Q: What is the target, and where does the binder sit?

A: It is a DUF370 domain-containing protein from Bacillota, possibly just one domain. The site spans helix residues, strand residues and loops, and the binder is a nanobody.

Q: Here are the sequences, each numbered sequentially rather than by an antibody scheme.

Target: MFIHLSNNESVSEKNIVGIFNLETASMQSDTREFLKQKQKELRTVSLGDDIPEAFVLCDDEYAETVYFTCISAKALAKRGQKAL

Starting nanobody: QVQLVESGGGVVQTGDSLMLSCTVSGHTSGIGGAGWFRQTPRKQREFVAAIRLSDGSAIYGNSVKGRFTVSRDNAKNMVYLRMNSLKPEDTAVYFCAVSSTENIGPNFYYLADYWGQGTQVTVSS

The two are predicted to dock like this:
């Protein structure tokens, strides 16, 4: 089952490690450093052109990818609950 | 260990230009990117612009593209925002921010290591 993170981007629900509210999660310095490291590794995707609301951490067989989305973490979690 | 001070805000008329400055002091050697954000009277946060300090590459928010220009002077540790064709919708407190990351964009808001206190810009009709 796939969850839409934007108009043109979907991820398999089974690959989602977590869905995080950026405002609260970024209060932790470990989270900010993690996100900076993922950017340095070219493992981030920005899905919008204003300040994002959430990030989604995905893990497939070989790589972690962080998606920055303007869809809130609450809305994304609700989509996962309705996806079967 | 890094301090940011914004200056250049004020009250101007629709159509006017204004230049904001951000003075970056302290241990600046690890800073790779700088950005401008604003908070409107309705308390909405918006991305304005960001600049990679190494090469001067810039990215702009859609509402300001073509009207605003971000620039830097690395020798003086200054970041600038030139605002042209100002509109009442540009009324906000403008903040500068810096980060060790060179990856600039709207998510820079959450990756900033240091913030200024803000400067008010008010655009009258």
């Amino acid at each position: 089952m796939f969850i839409h993170l934007s108009n043109n981007e979907s991820v398999s629900e089974k690959n989602i490690v977590g869905i995080f509210n950026l405002e609260t999660a970024s209060m932790q310095s470990d989270t900010r450093e993690f996100l900076k490291q993922k950017q340095k590794e070219l493992r981030t995707v920005s899905l919008g052109d204003d300040i994002p609301e959430a990030f989604v951490l995905c893990d497939d067989e070989y790589a972690e990818t962080v998606y920055f989305t303007c869809i809130s973490a609450k809305a994304l979690a609700k989509r996962g609950q309705k996806a079967l | 260990q890094v301090q940011l001070v914004e200056s250049g805000g004020g009250v101007v008329q629709t159509g006017d230009s204004l230049m904001l400055s951000c003075t970056v002091s302290g241990h600046t050697s690890g800073i790779g990117g700088a950005g401008w954000f604003r908070q409107t009277p309705r308390k909405q946060r918006e991305f304005v612009a960001a600049i990679r300090l190494s090469d001067g590459s810039a990215i702009y928010g859609n509402s300001v593209k073509g009207r605003f220009t971000v620039s830097r002077d690395n020798a003086k540790n200054m970041v600038y925002l030139r605002m042209n064709s100002l509109k009442p919708e540009d009324t906000a407190v403008y903040f500068c921010a810096v980060s060790s990351t060179e990856n600039i964009g709207p998510n820079f808001y959450y990756l900033a290591d240091y913030w200024g206190q803000g400067t008010q810009v008010t655009v009258s009709s």

How do they meet?

A: Structures and outcomes alike are computed, not measured, with each effect drawn from comparing predicted interfaces. The binder's framework meets the target's D49, D50 and I51, while its CDR3 loop reaches further, to L22, L35, K36, Q39, P52 and F68, among others. Each round edits the reference, the best design so far.

Q: Does L111Q, in CDR3, make this a weaker binder?

A: Yes, it is predicted to be weaker. The binder's leucine lies against the target's L35 and K36. Glutamine keeps K36 and hydrogen-bonds to Q39 but leaves L35, suggesting that the polar bond cannot replace hydrophobic contact.

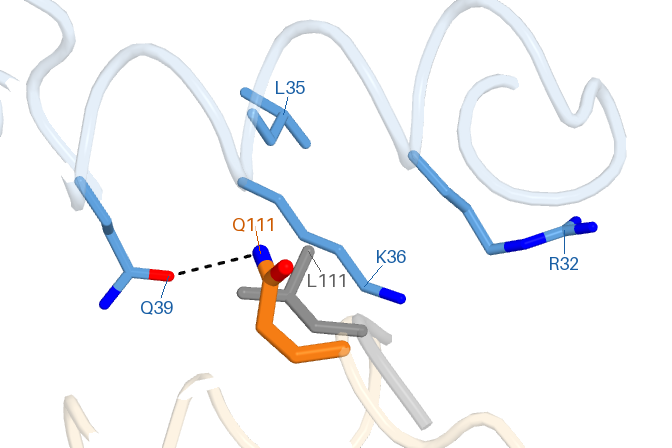
L111Q beside target R32, L35, K36 and Q39, with the old side chain gray, the new one orange and target residues blue. In every panel, a dashed line is a polar contact in that particular model; the text goes by what most predictions agree on, which may be fewer bonds.

Q: What's the verdict on L111I with D113I?

A: Unfavorable: weaker predicted binding, with no reliable placement for either new residue. The pair reshapes the side chain beside the target's L35 and removes the binder's salt bridge to K36. Either could be responsible.

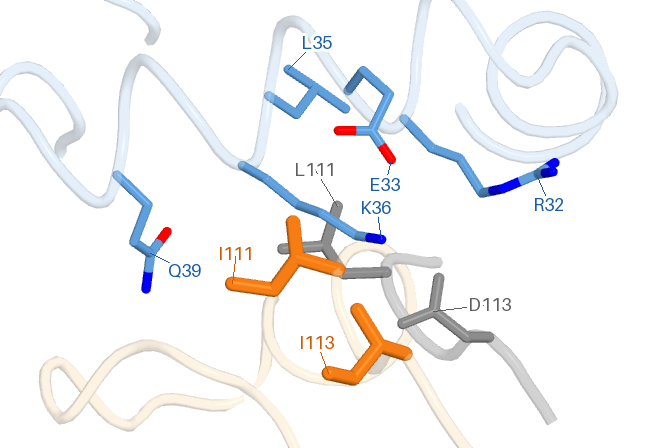
L111I and D113I with target R32, E33, L35, K36 and Q39.

Q: In which direction does N103D push binding?

A: Essentially nowhere, in the prediction. This CDR3 residue still touches the target's Q39 and adds a hydrogen bond through its backbone. The new charge finds no salt bridge, and the starting design remains the reference.

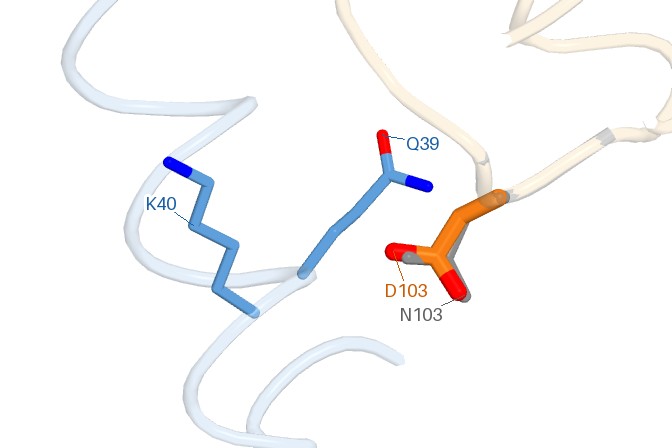
N103D with target Q39 and K40.

Q: Does Y109R compromise recognition of the target?

A: No, predicted recognition is about the same. Arginine rests on the target's I51 as tyrosine does, probably through its long carbon stem. The binder's F47 loses its backbone hydrogen bond to D50, and the edit is not kept.

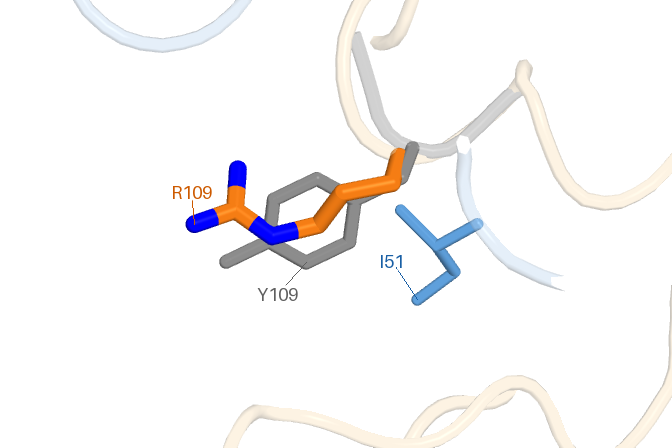
Y109R with target I51.

Q: Does A112W weaken the binder?

A: Yes, it is predicted to be far weaker. The binder's alanine only grazes the target's R32, and tryptophan has no dependable pose. The bulky ring may disturb CDR3, but the contacts do not show why.

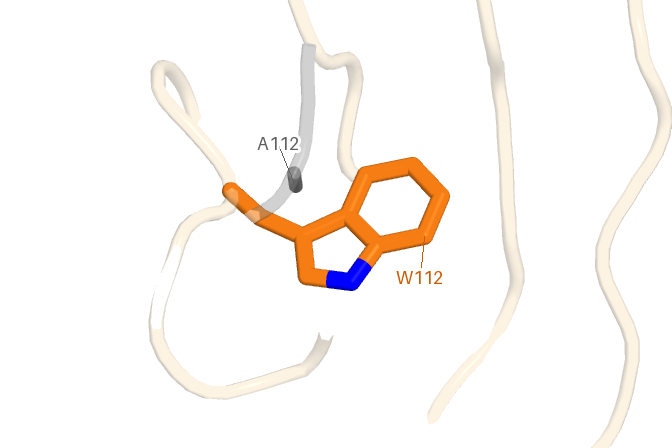
A112W, with no target residue close enough to be drawn.

Q: What's the verdict on L111E?

A: Unfavorable: binding is computed to weaken. Like glutamine, glutamate touches the target's K36, hydrogen-bonds to Q39 and loses L35. Even a charge opposite to the nearby lysine's seems a poor exchange for leucine.

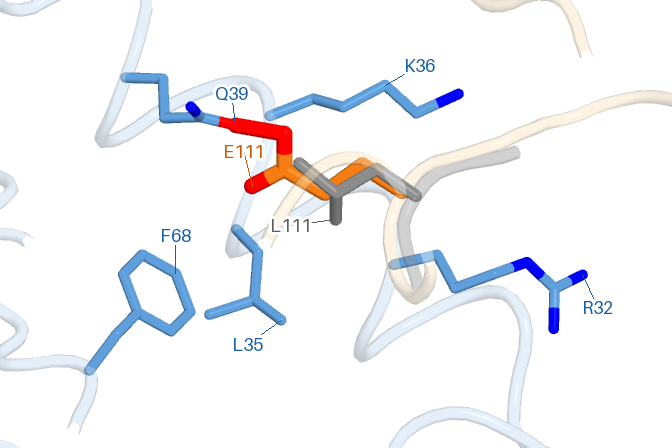
L111E with target R32, L35, K36, Q39 and F68.

Q: Which way do Y110L and L111D together push binding?

A: Far downward, by prediction, and neither can be placed with confidence. The pair removes a binder ring spanning the target's L22, E23, S26 and I51, along with the leucine against L35. Their shares cannot be separated.

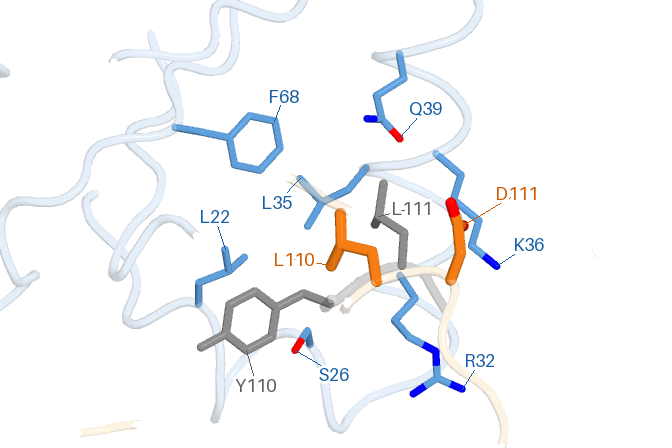
Y110L and L111D with target L22, S26, R32, L35, K36 and F68.

Q: Does N107W compromise recognition?

A: No, predicted recognition improves. The binder's asparagine touches the target's P52 and F68, and tryptophan keeps both while reaching Q39 and S46. A nonpolar ring plausibly suits proline and phenylalanine better than an amide does. The binder's Y110 also gains a hydrogen bond to the P52 backbone, and L111 reaches R32. This becomes the reference.

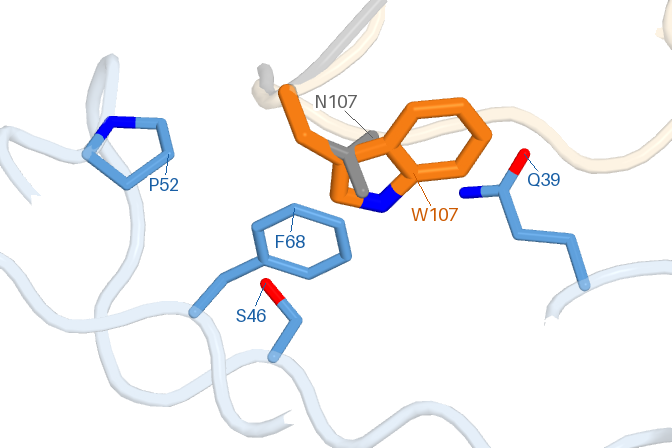
N107W with target Q39, S46, P52 and F68.

Q: Do S99G and Y109G make a weaker binder?

A: Yes, weaker in the model. The binder's S99 only brushes the target's K36, while Y109 leans on I51, and neither glycine holds a steady contact. The framework also loosens around D49 and D50. Lost contact and a floppier CDR3 could both contribute.

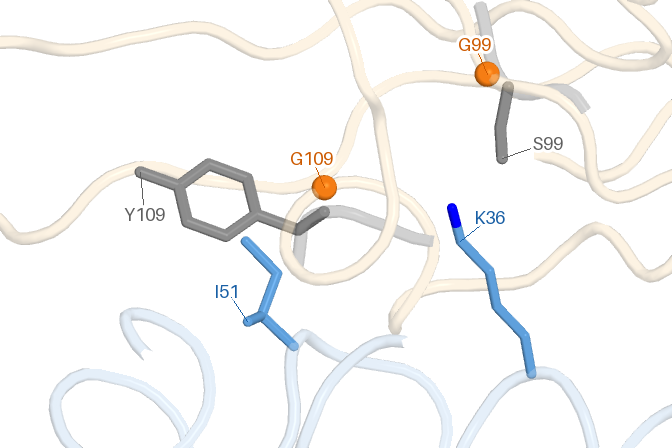
Y109G and S99G with target K36 and I51.

Q: What's the verdict on W107M with Y109F?

A: Indifferent: no real predicted change, so the reference stands. Methionine gives up the target's Q39 and S46 but keeps P52 and F68, and phenylalanine keeps I51. Those retained nonpolar contacts may be the ones that count.

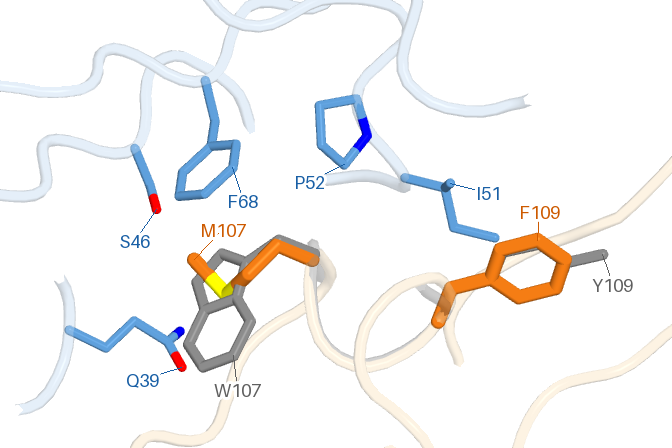
W107M and Y109F with target Q39, S46, I51, P52 and F68.

Q: In which direction do S100R and F108L push binding?

A: Upward, in the prediction, and both enter the reference. The contacts do not explain it. The binder's S100 gives up a hydrogen bond to the target's K36, and neither new CDR3 residue touches the target steadily. Neither edit can be credited alone.

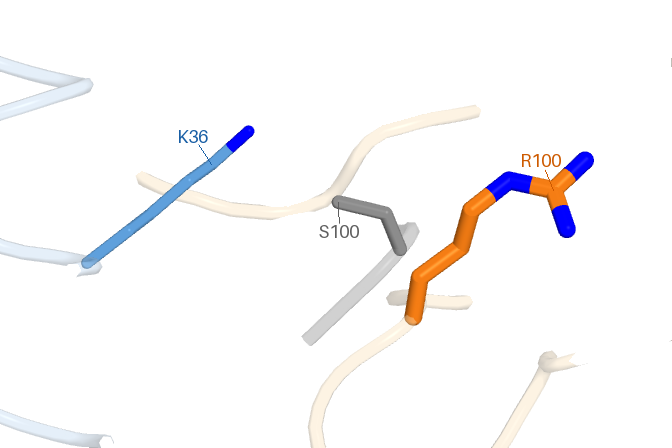
S100R with target K36.

Q: Does P106K compromise recognition?

A: Yes, severely, according to the model. The binder's proline sits against the target's D49 and D50. Lysine might seem a natural partner for those acids, yet it finds no reliable pose. Proline's compact, rigid ring may be what shapes this part of CDR3.

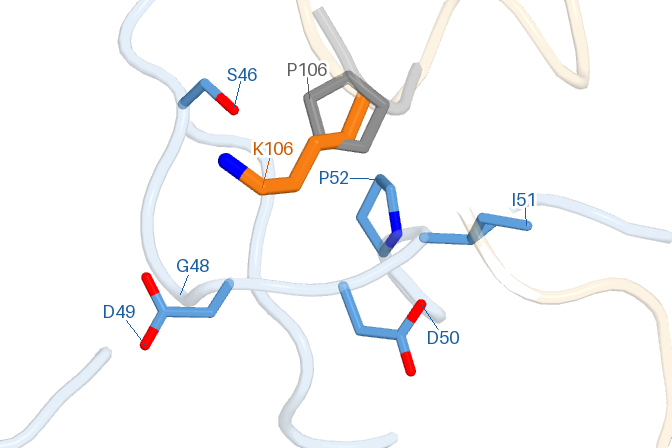
P106K with target S46, G48, D49, D50, I51 and P52.

Q: Do N103E and Y109A weaken the binder?

A: Yes, predicted binding is weaker. In the reference, the binder's N103 hydrogen-bonds to the backbone of the target's Q39, whereas glutamate merely touches that residue. Alanine still meets I51, with less surface to offer, and the binder's Y110 loses some contact with P52. Either edit could carry the cost.

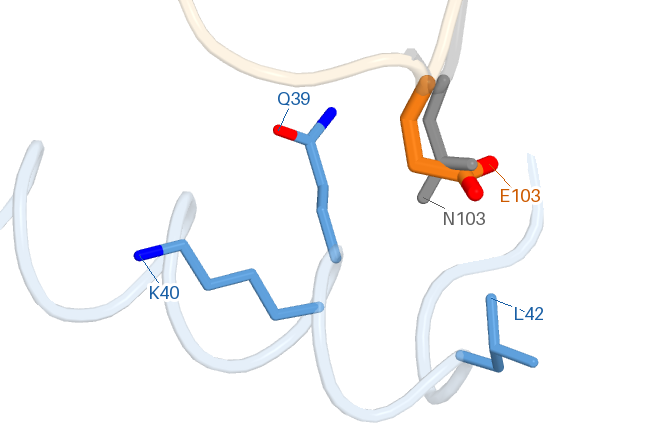
N103E with target Q39, K40 and L42.

Q: What's the verdict on T101V with W107P?

A: Indifferent: computed binding holds about level, and neither is kept. The binder's T101 just skims the target's Q39, while valine meets K36, Q39 and K40. Proline trades Q39 for S46 and retains P52 and F68, and the binder's L111 loses K36. Gains and losses may cancel, but again a nonpolar residue at 107 seems sufficient.

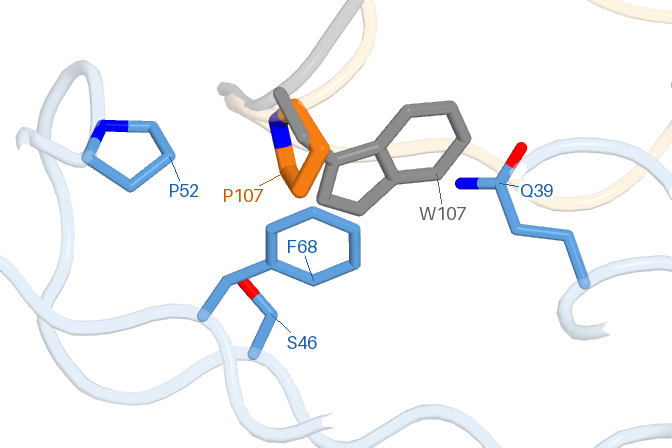
W107P with target Q39, S46, P52 and F68.

Q: Which way does Y110A push binding?

A: Steeply downward, by prediction. The binder's tyrosine bridges the target's L22, E23, S26, I51 and P52, and hydrogen-bonds to the P52 backbone. Alanine retains only L22. As a lone edit, this points to Y110 as an anchor between helix and loop.

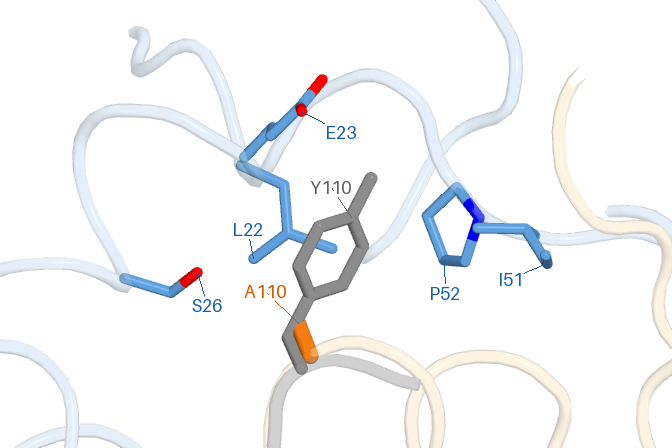
Y110A with target L22, E23, S26, I51 and P52.

Q: Do P106L and L111Q together compromise recognition?

A: Yes, predicted recognition falls sharply, and neither residue has a trustworthy pose. The binder gives up its proline against the target's D49 and D50 and its leucine against R32, L35 and K36. L111Q alone costs less on the starting design, hinting that losing proline adds to the damage.

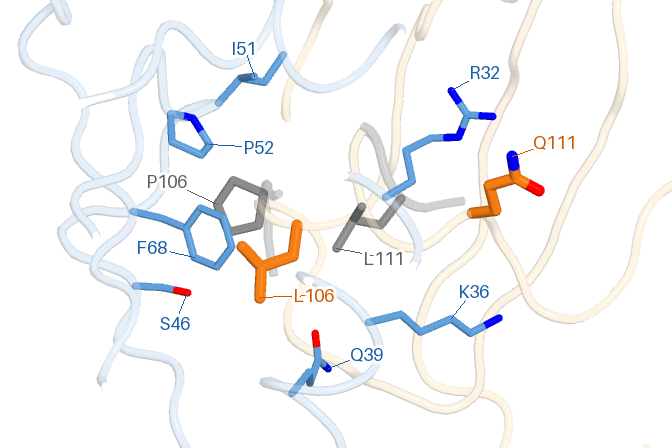
P106L and L111Q with target R32, K36, Q39, S46, I51, P52 and F68.

Q: Does N103F make this a weaker binder?

A: No, a stronger one is predicted, and it becomes the reference. The binder trades its hydrogen bond to the backbone of the target's Q39 for a ring lying across Q39, K40 and L42. Leucine and the carbon stems of glutamine and lysine likely offer a hydrophobic patch, which neither aspartate nor glutamate exploits.

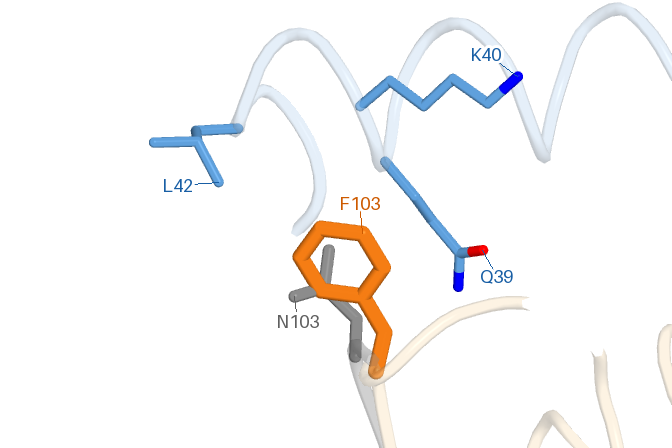
N103F with target Q39, K40 and L42.

Q: What's the verdict on P106W?

A: Strongly unfavorable: much weaker predicted binding. Tryptophan leaves the target's D49 and D50 for S46, I51, P52 and F68. Meanwhile the binder's W107 loses P52, F103 loses L42, and F47 loses some contact with D50. The new contacts seem to come at the expense of the arrangement that proline supports.

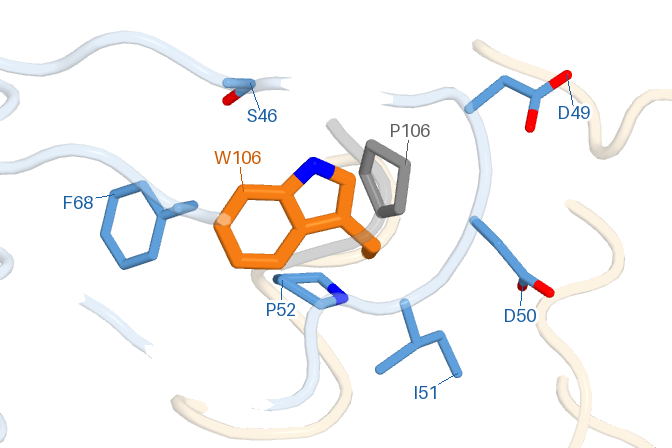
P106W with target S46, D49, D50, I51, P52 and F68.

Q: Which design is best overall?

A: The one carrying S100R, N103F, N107W and F108L. It is predicted to bind far better than the start, with a confidently modelled interface.

Its sequence is: QVQLVESGGGVVQTGDSLMLSCTVSGHTSGIGGAGWFRQTPRKQREFVAAIRLSDGSAIYGNSVKGRFTVSRDNAKNMVYLRMNSLKPEDTAVYFCAVSRTEFIGPWLYYLADYWGQGTQVTVSS

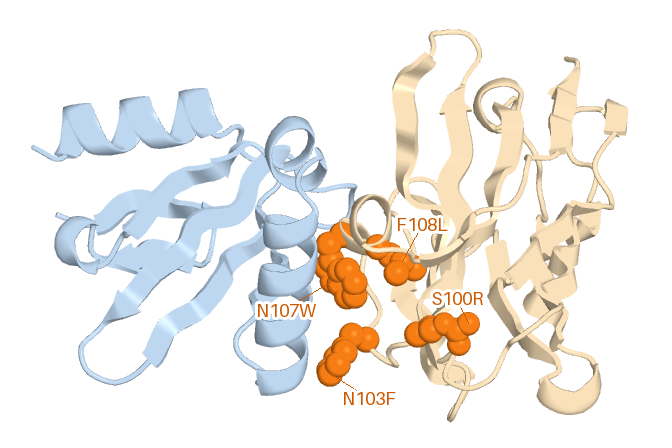
The whole final complex, with the target pale blue, the binder pale orange and side chains that differ from the start as orange spheres.

Q: What does this target want from a binder?

A: The predictions favor nonpolar coverage from a CDR3 that keeps its shape. On the binder, that means tyrosine at 110 between the target's L22 and P52, proline at 106 against D49 and D50, and leucine at 111 on L35. They also favor phenylalanine at 103 over Q39, K40 and L42, and a nonpolar residue at 107 on P52 and F68. Position 109 accepts varied long or aromatic side chains against I51. R100 and L108 help as a pair, for unclear reasons.

Around these, the binder's F37 and R45 meet I51, F47 meets D50 and N62 hydrogen-bonds to D49. Salt bridges join its R45 to the target's E23 and its D113 to K36. None of these binder positions is tested alone.

The predictions disfavor replacing P106, shrinking Y110, making 111 polar or putting tryptophan at 112. Glycine or alanine at 109 is also suspect, though each appears only with another edit.